# Reading a minibinder interface on a NUDIX domain-containing protein

The surface this binder covers on its target, a NUDIX domain-containing protein, is made of two helical stretches and the loops around them. It includes a phenylalanine, several valines and threonines, an arginine and a number of acidic residues. The binder is a 67-residue minibinder that meets it with its second and third helices.

Target sequence: MQSLRQAVSVIVHDEKIGGIATIHYAAASWSEGPAWTIPGGKVEEGERLDEAAARELFEETGLVVVAEDLRLVHTIQVREGWDGLGPFLLSVFATTSWTGTLTNTEPDKHLAVVWSDAAALPRPMFPTSHQALASYLNGGRGFSTHGWDADVDPRALVGA

Starting binder: SPDDEAVEEIARRLAAGGLSVDELRDIIDQLQAIFQRAAESGKHTSEKSRFYLRALLEAVRQLRRAQ

The two are predicted to dock like this:
Amino acid sequence: MQSLRQAVSVIVHDEKIGGIATIHYAAASWSEGPAWTIPGGKVEEGERLDEAAARELFEETGLVVVAEDLRLVHTIQVREGWDGLGPFLLSVFATTSWTGTLTNTEPDKHLAVVWSDAAALPRPMFPTSHQALASYLNGGRGFSTHGWDADVDPRALVGA
Amino acid sequence: SPDDEAVEEIARRLAAGGLSVDELRDIIDQLQAIFQRAAESGKHTSEKSRFYLRALLEAVRQLRRAQ
Repeated sequence: MQSLRQAVSVIVHDEKIGGIATIHYAAASWSEGPAWTIPGGKVEEGERLDEAAARELFEETGLVVVAEDLRLVHTIQVREGWDGLGPFLLSVFATTSWTGTLTNTEPDKHLAVVWSDAAALPRPMFPTSHQALASYLNGGRGFSTHGWDADVDPRALVGA
Repeated sequence: SPDDEAVEEIARRLAAGGLSVDELRDIIDQLQAIFQRAAESGKHTSEKSRFYLRALLEAVRQLRRAQ
């Protein structure tokens, strides 16, 4: 019997400045170098998806959202991710409301935590974050897959 | 620690209720400052983050009701 693994991420969109909250993830043993992402992480046992999204956002950026205010905007069926992890289902939430100031809470892991220009997203970016942001910003269908195309390297970063 | 004690006292004040808009805004500012110091010092942990987040969410919820 296989259990379904789930992850979440959050698009925090400051419409006044045209900004997306992003994280510059430092290189780790499983990546070739640093890359940009949006806040997110694994869903824990006993945790709702929206609770996980709000928790990960706070832990990584200091921004506070009420979980029930998050909107599900995209889902990605990941067969194999950029870090070799998979399969899992990634649920992407969005909000234009929060409290707090964007903060780099994990400076040993994250090179930067900043508002990025929604019209010129930073590079290189993790492919799942890029898929979700593209769909959210451009009115996509709200669903995508990753790691299903045998001709595409699932570890390739967008804009590398 | 003094910051953990401050968060516990804030949690008790929130649980008692009856806080004004100004008091709730002050509490939110205090909690965010405590979290900022913990993050900058490297003393921040997942369990501390969750402890702080519960208090912050309660304060935000009460502020919404008071406005």

All structures and binding outcomes here are model predictions, so experiments could show something different. Each round mutates the parent, meaning the best design up to that point.

## Helix 2 and the target's Phe58

Round 1 changes binder Phe35 to Asp, and the variant loses to the parent on predicted affinity. Phe35, in helix 2, rests against the target's Phe58, Gly62 and Thr105. With Asp, the binder cannot be placed reliably, plausibly because a short, charged side chain is a poor cover for that largely nonpolar patch.

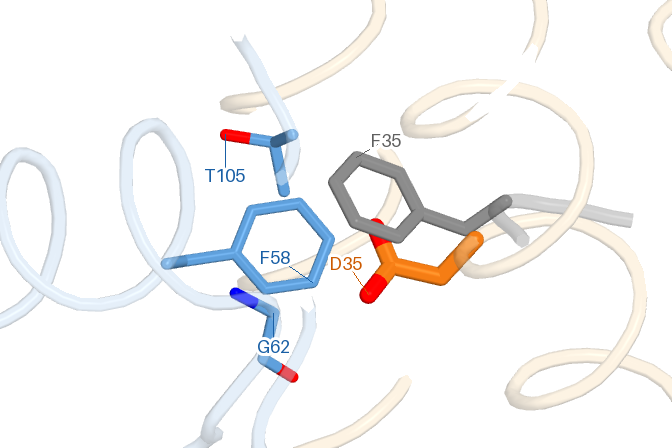
Phe35 to Asp overlaid on the parent's pose, with the old side chain gray, the new one orange, and target Phe58, Gly62 and Thr105 blue. In every panel, a dashed line is a polar contact in that particular model; the text follows the consensus of the predictions, so the two can differ.

Round 2 takes Phe35 to Pro, and recognition of the target is expected to deteriorate. Again no dependable binding arrangement emerges. Proline removes the aromatic ring and lacks the backbone NH a helix uses, so both packing and helix shape may suffer. Phe35 stays.

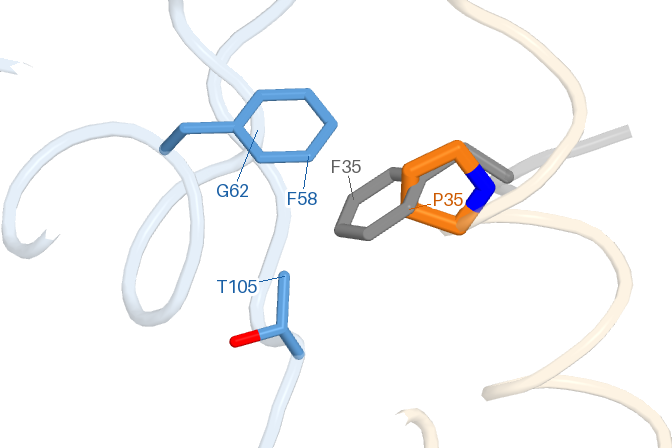
Phe35 to Pro overlaid on the parent's pose, beside target Phe58, Gly62 and Thr105.

## Helix 3 and the acidic residues

Round 3 combines Arg50 to Tyr with Val60 to Phe, and the prediction has this variant binding worse than the parent. Binder Arg50 forms salt bridges with target Glu44 and Glu59 and lies against target Arg55 despite their shared charge. Binder Val60 only grazes target Val66 and Thr99. The variant's placement is uncertain; losing the salt bridges is a likely cost, but the bulkier Phe60 could also contribute.

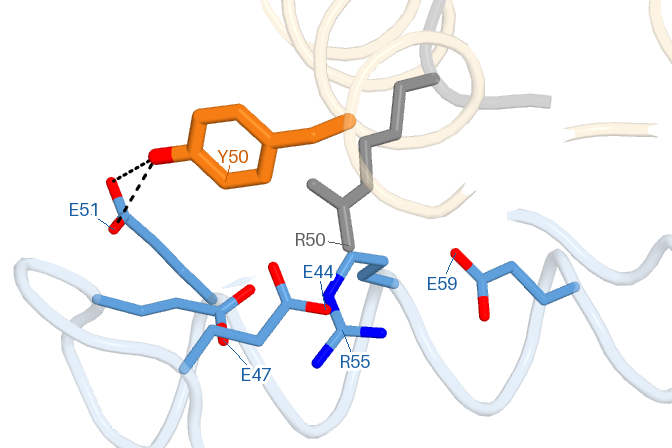
Arg50 to Tyr, with target Glu44, Glu47, Glu51, Arg55 and Glu59.

Round 4, Ser49 to Glu, falls behind the parent on computed affinity. Binder Ser49 sits just within reach of target Phe58 and Glu59, and the variant has no trustworthy docked structure. Repulsion from Glu59 is a reasonable guess. The starting design remains the parent.

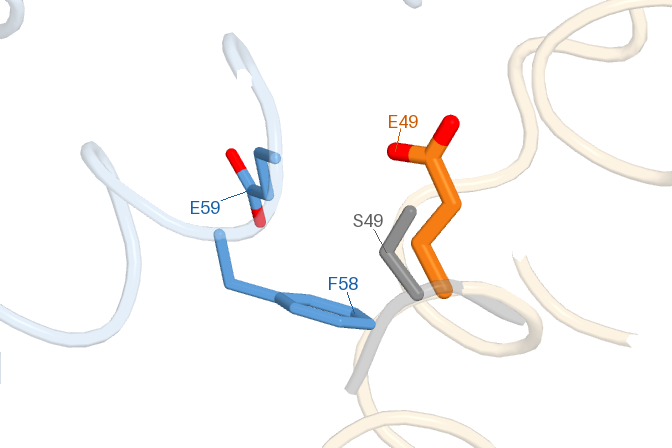
Ser49 to Glu overlaid on the parent's pose, near target Phe58 and Glu59.

Round 5 changes Ser46 to Lys, and recognition is predicted to improve. Either side chain only brushes target Glu59, and binder Gln36 loses its hydrogen bond to target Thr103. A positive charge may suit this acidic neighborhood, but the contacts do not explain the gain. Lys46 is carried forward.

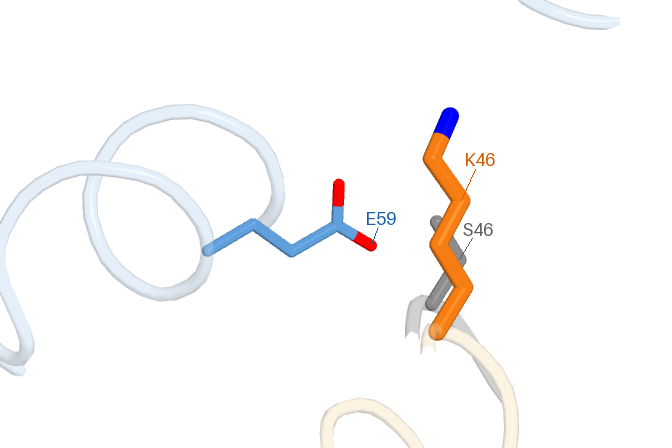
Ser46 to Lys, next to target Glu59.

Round 6 makes Arg64 to Gln, and modelled binding is far worse than the parent's. Binder Arg64 leans on target Val66 and forms a salt bridge with target Asp69. Gln is shorter and neutral, and the variant finds no convincing position on the target, suggesting that Arg64 anchors this end of helix 3.

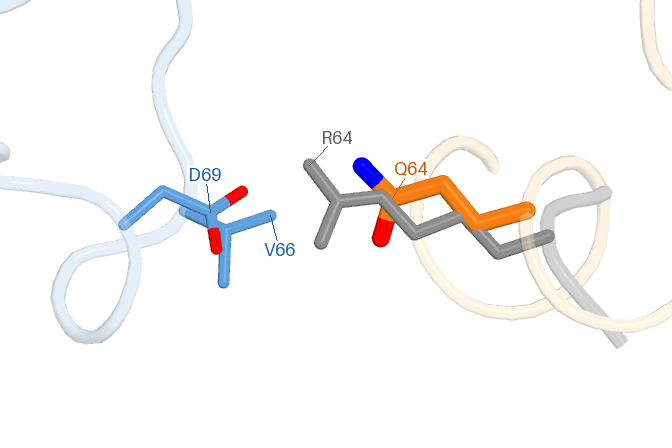
Arg64 to Gln, with target Val66 and Asp69.

## The nonpolar patch and its borders

Round 7, Phe35 to Gln, loses to the parent on predicted affinity. Gln still reaches target Phe58 but not Gly62 or Thr105, and binder Leu57 comes away from target Val64. A flexible amide appears to cover the patch less well than the ring.

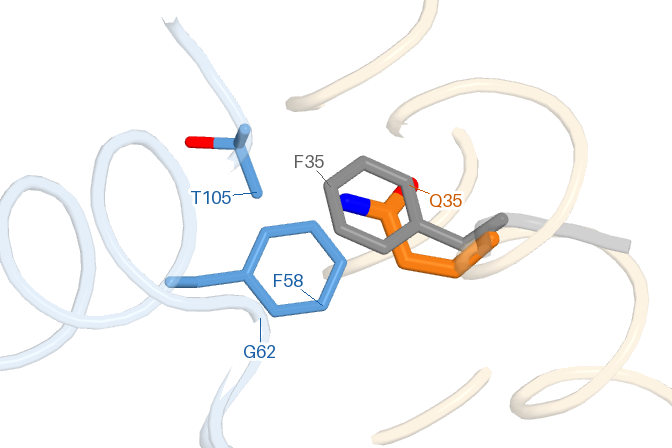
Phe35 to Gln, facing target Phe58, Gly62 and Thr105.

Round 8 pairs Leu57 to Met with Arg64 to Glu, and recognition is expected to weaken. Binder Leu57 sits against target Val64 and Val66, whereas Met merely skims the stretch from Val64 to Ala67. Binder Glu64 puts a negative charge beside target Asp69, where the salt bridge was. Either change could hurt, and neither is kept.

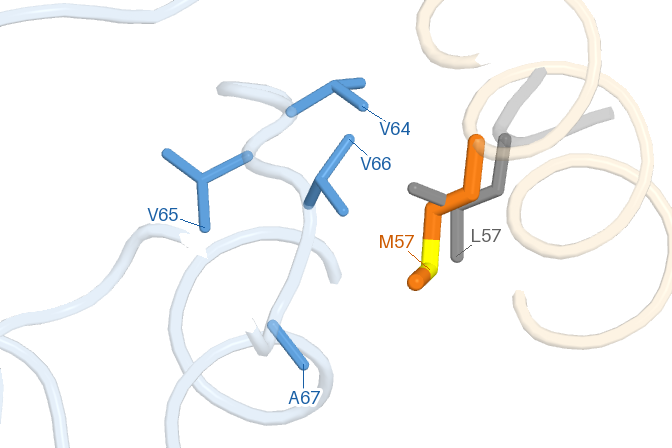
Leu57 to Met, along target Val64, Val65, Val66 and Ala67.

Round 9 brings Arg50 to Gln and Leu53 to Ile, and the variant is predicted to bind worse than the parent. Gln50 replaces the salt bridges with a hydrogen bond to target Glu44. Ile53 keeps target Arg55 and Phe58 but trades Val64 for Glu59. The binder shifts: its Leu57 now meets target Ala54 and Arg55, and its Val60 meets target Val64, while helix 2 loses its packing against target Gly62 and Thr105. The new contacts apparently fail to make up for the old.

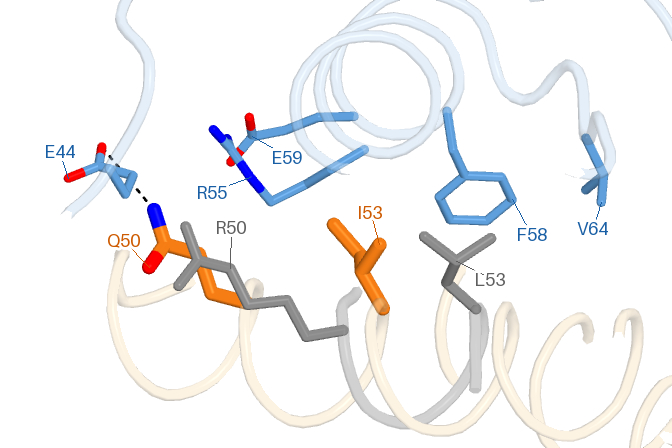
Leu53 to Ile and Arg50 to Gln, among target Glu44, Arg55, Phe58, Glu59 and Val64.

Round 10, Tyr52 to Ile, beats the parent on computed affinity. Binder Tyr52 lies against target Phe58, which Ile hardly reaches, and binder Leu56 and Leu57 both lose their packing with target Val64. These contacts offer no explanation for the improvement. Ile52 joins the parent.

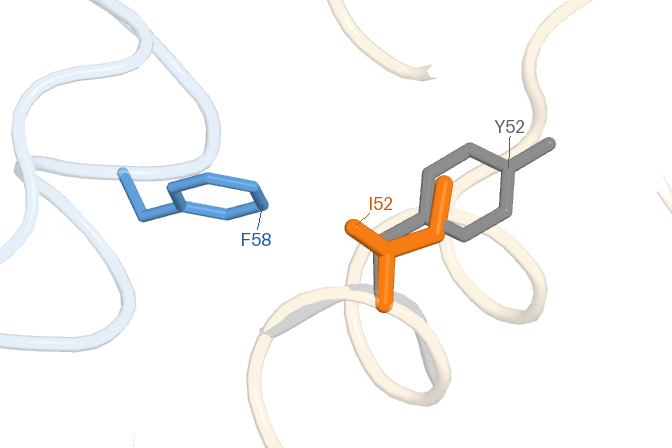
Tyr52 to Ile, beside target Phe58.

## Positions in and around the contact face

Round 11 changes the binder's Glu58 to Ala, and recognition is expected to improve. Neither residue has a lasting contact with the target. Elsewhere, the starting design's salt bridge between binder Arg61 and target Glu68 reappears, and binder His44 stops packing against target Thr105. Alanine favors helices, and less negative charge may help near an acidic surface, so the benefit is probably indirect. Ala58 is kept.

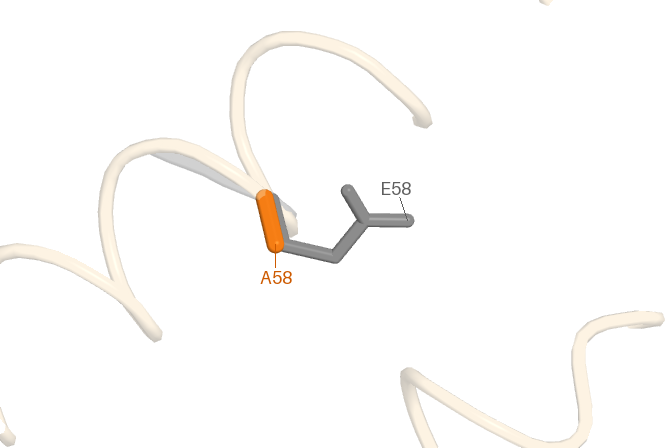
Binder Glu58 to Ala, with no target residue near enough to draw.

Round 12 combines Ala39 to Val with Leu53 to Phe, and by prediction the variant binds better than the parent. Val39, in helix 2, maintains the contact with target Thr105. Phe53 retains target Arg55 and Phe58 and adds Ala54. Larger nonpolar side chains may fill the interface more completely, though their separate contributions are unknown. Both go forward.

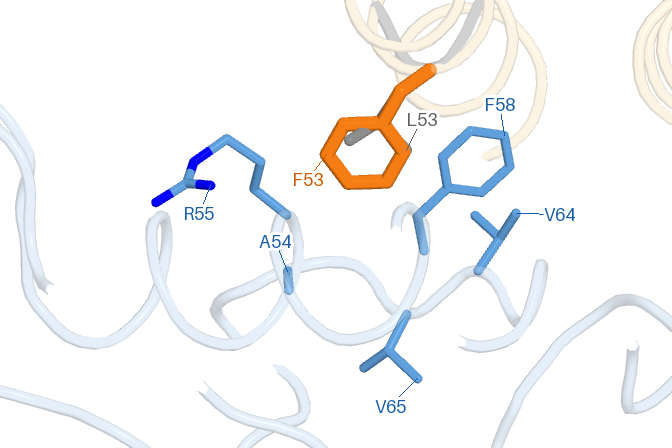
Leu53 to Phe, with target Ala54, Arg55, Phe58, Val64 and Val65.

Round 13 makes Phe35 to His and Val60 to Ile, and the pair wins over the parent on predicted affinity. His35 keeps a ring against target Phe58 but gives up Thr105. Val60 has only glancing contact with target Val64 and Val66, while the longer Ile settles against target Val64 and Thr99. That extra reach could account for the gain, but neither mutation is tested alone. Both are retained.

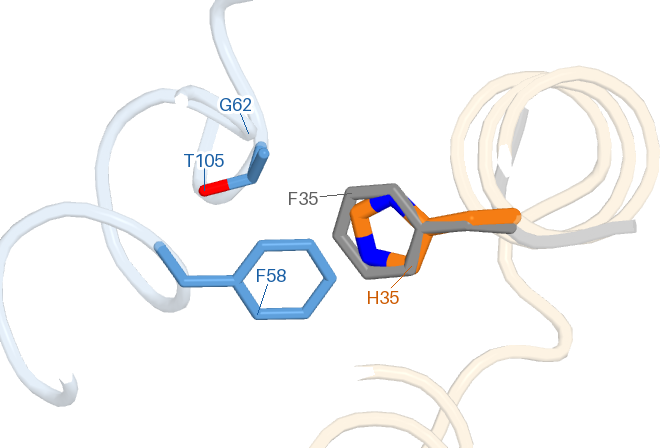
Phe35 to His, near target Phe58, Gly62 and Thr105.

Round 14 changes His44 to Leu and returns Phe53 to Leu, and modelled recognition improves. Binder His44, in a loop, hydrogen-bonds to the backbone of target Thr105; Leu44 makes no persistent contact. Leu53 holds target Arg55 and Phe58 but releases Ala54 and Val64, and binder Leu57 picks up target Val64. The contacts do not clearly explain the result, which cautions against crediting Phe53 for round 12. Both leucines enter the parent.

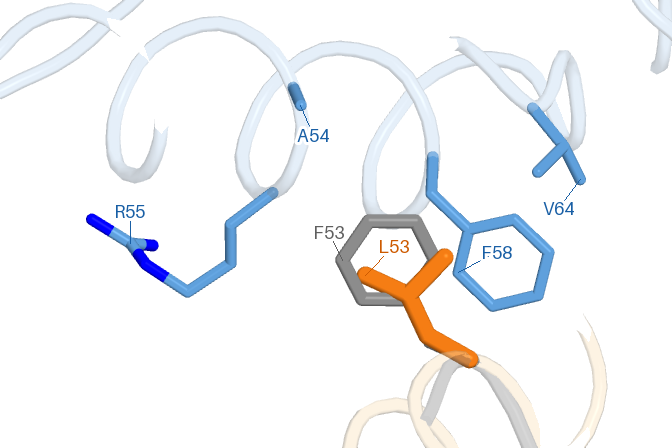
Phe53 to Leu, with target Ala54, Arg55, Phe58 and Val64.

Round 15 reverts Lys46 to Ser, and the variant is predicted to bind about as well as the parent. Both residues make only marginal contact with target Glu59, so the earlier advantage of Lys seems to depend on the surrounding design. The parent keeps Lys46.

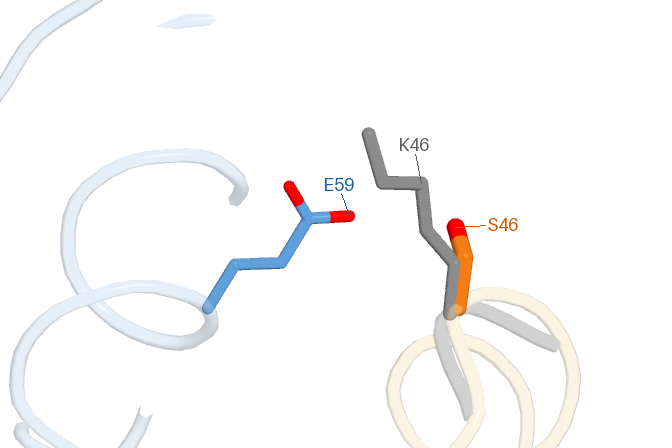
Lys46 to Ser, next to target Glu59.

Round 16 pairs Ile60 to Met with Arg61 to Asp, and it trails the parent on computed affinity. Met60 retains target Val64 but loses Thr99, and Asp61 forfeits the salt bridge to target Glu68. Binder Leu57 and Arg64 also stop packing against target Val64 and Val66, respectively, and binder Lys46 comes near the like-charged target Lys109. Together the mutations seem to loosen helix 3, and both are dropped.

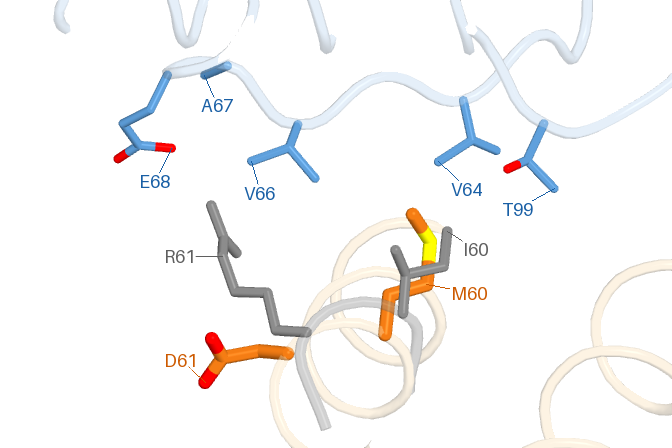
Ile60 to Met and Arg61 to Asp, with target Val64, Val66, Ala67, Glu68 and Thr99.

Round 17 takes His35 to Leu, and recognition is expected to stay roughly unchanged. Leu rests on target Phe58 as His does, and binder Ile52 now meets that ring too. An aromatic side chain at binder position 35 therefore looks optional in this background. His35 stays.

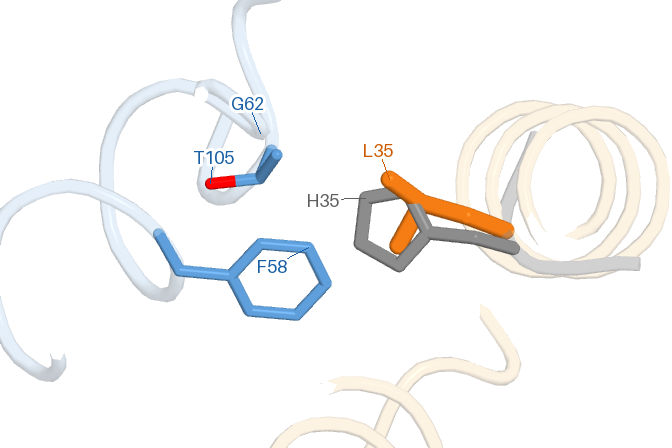
His35 to Leu, facing target Phe58, Gly62 and Thr105.

## The whole interface

The best design is the one from round 14: SPDDEAVEEIARRLAAGGLSVDELRDIIDQLQAIHQRAVESGKLTKEKSRFILRALLAAIRQLRRAQ

It carries Phe35 to His, Ala39 to Val, His44 to Leu, Ser46 to Lys, Tyr52 to Ile, Glu58 to Ala and Val60 to Ile. It is predicted to bind far better than the start, and its interface is modelled with confidence.

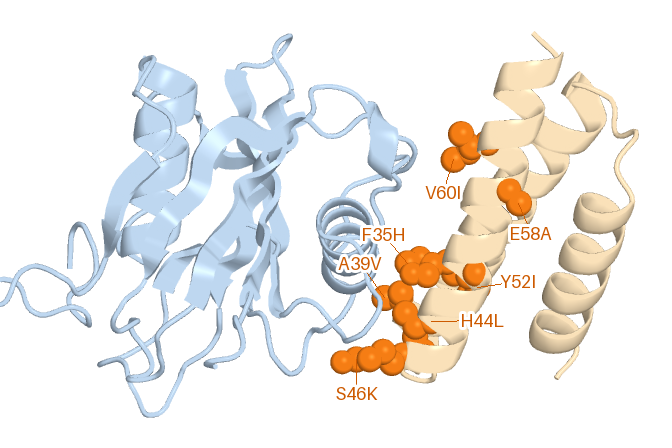
The final complex, with the target pale blue, the binder pale orange and side chains that differ from the start as orange spheres.

The predictions favor a nonpolar center flanked by positive charges. Binder Leu53, Leu56, Leu57 and Ile60 together cover the target's Phe58, Val64, Val66 and Thr99. From helix 2, Val39 meets target Thr105 and position 35 meets target Phe58, where His and Leu serve about equally in the final background. On one flank, binder Arg50 pairs with target Glu44 and Glu59; on the other, binder Arg61 and Arg64 pair with target Glu68 and Asp69.

The same predictions argue against replacing those arginines. The evidence is clearest for Arg64, since Arg50 and Arg61 change only alongside other mutations. They also disfavor Asp, Pro or Gln at binder position 35 and Glu at 49, while Met at 57 or 60 and Ile at 53 appear only in losing pairs and deserve caution.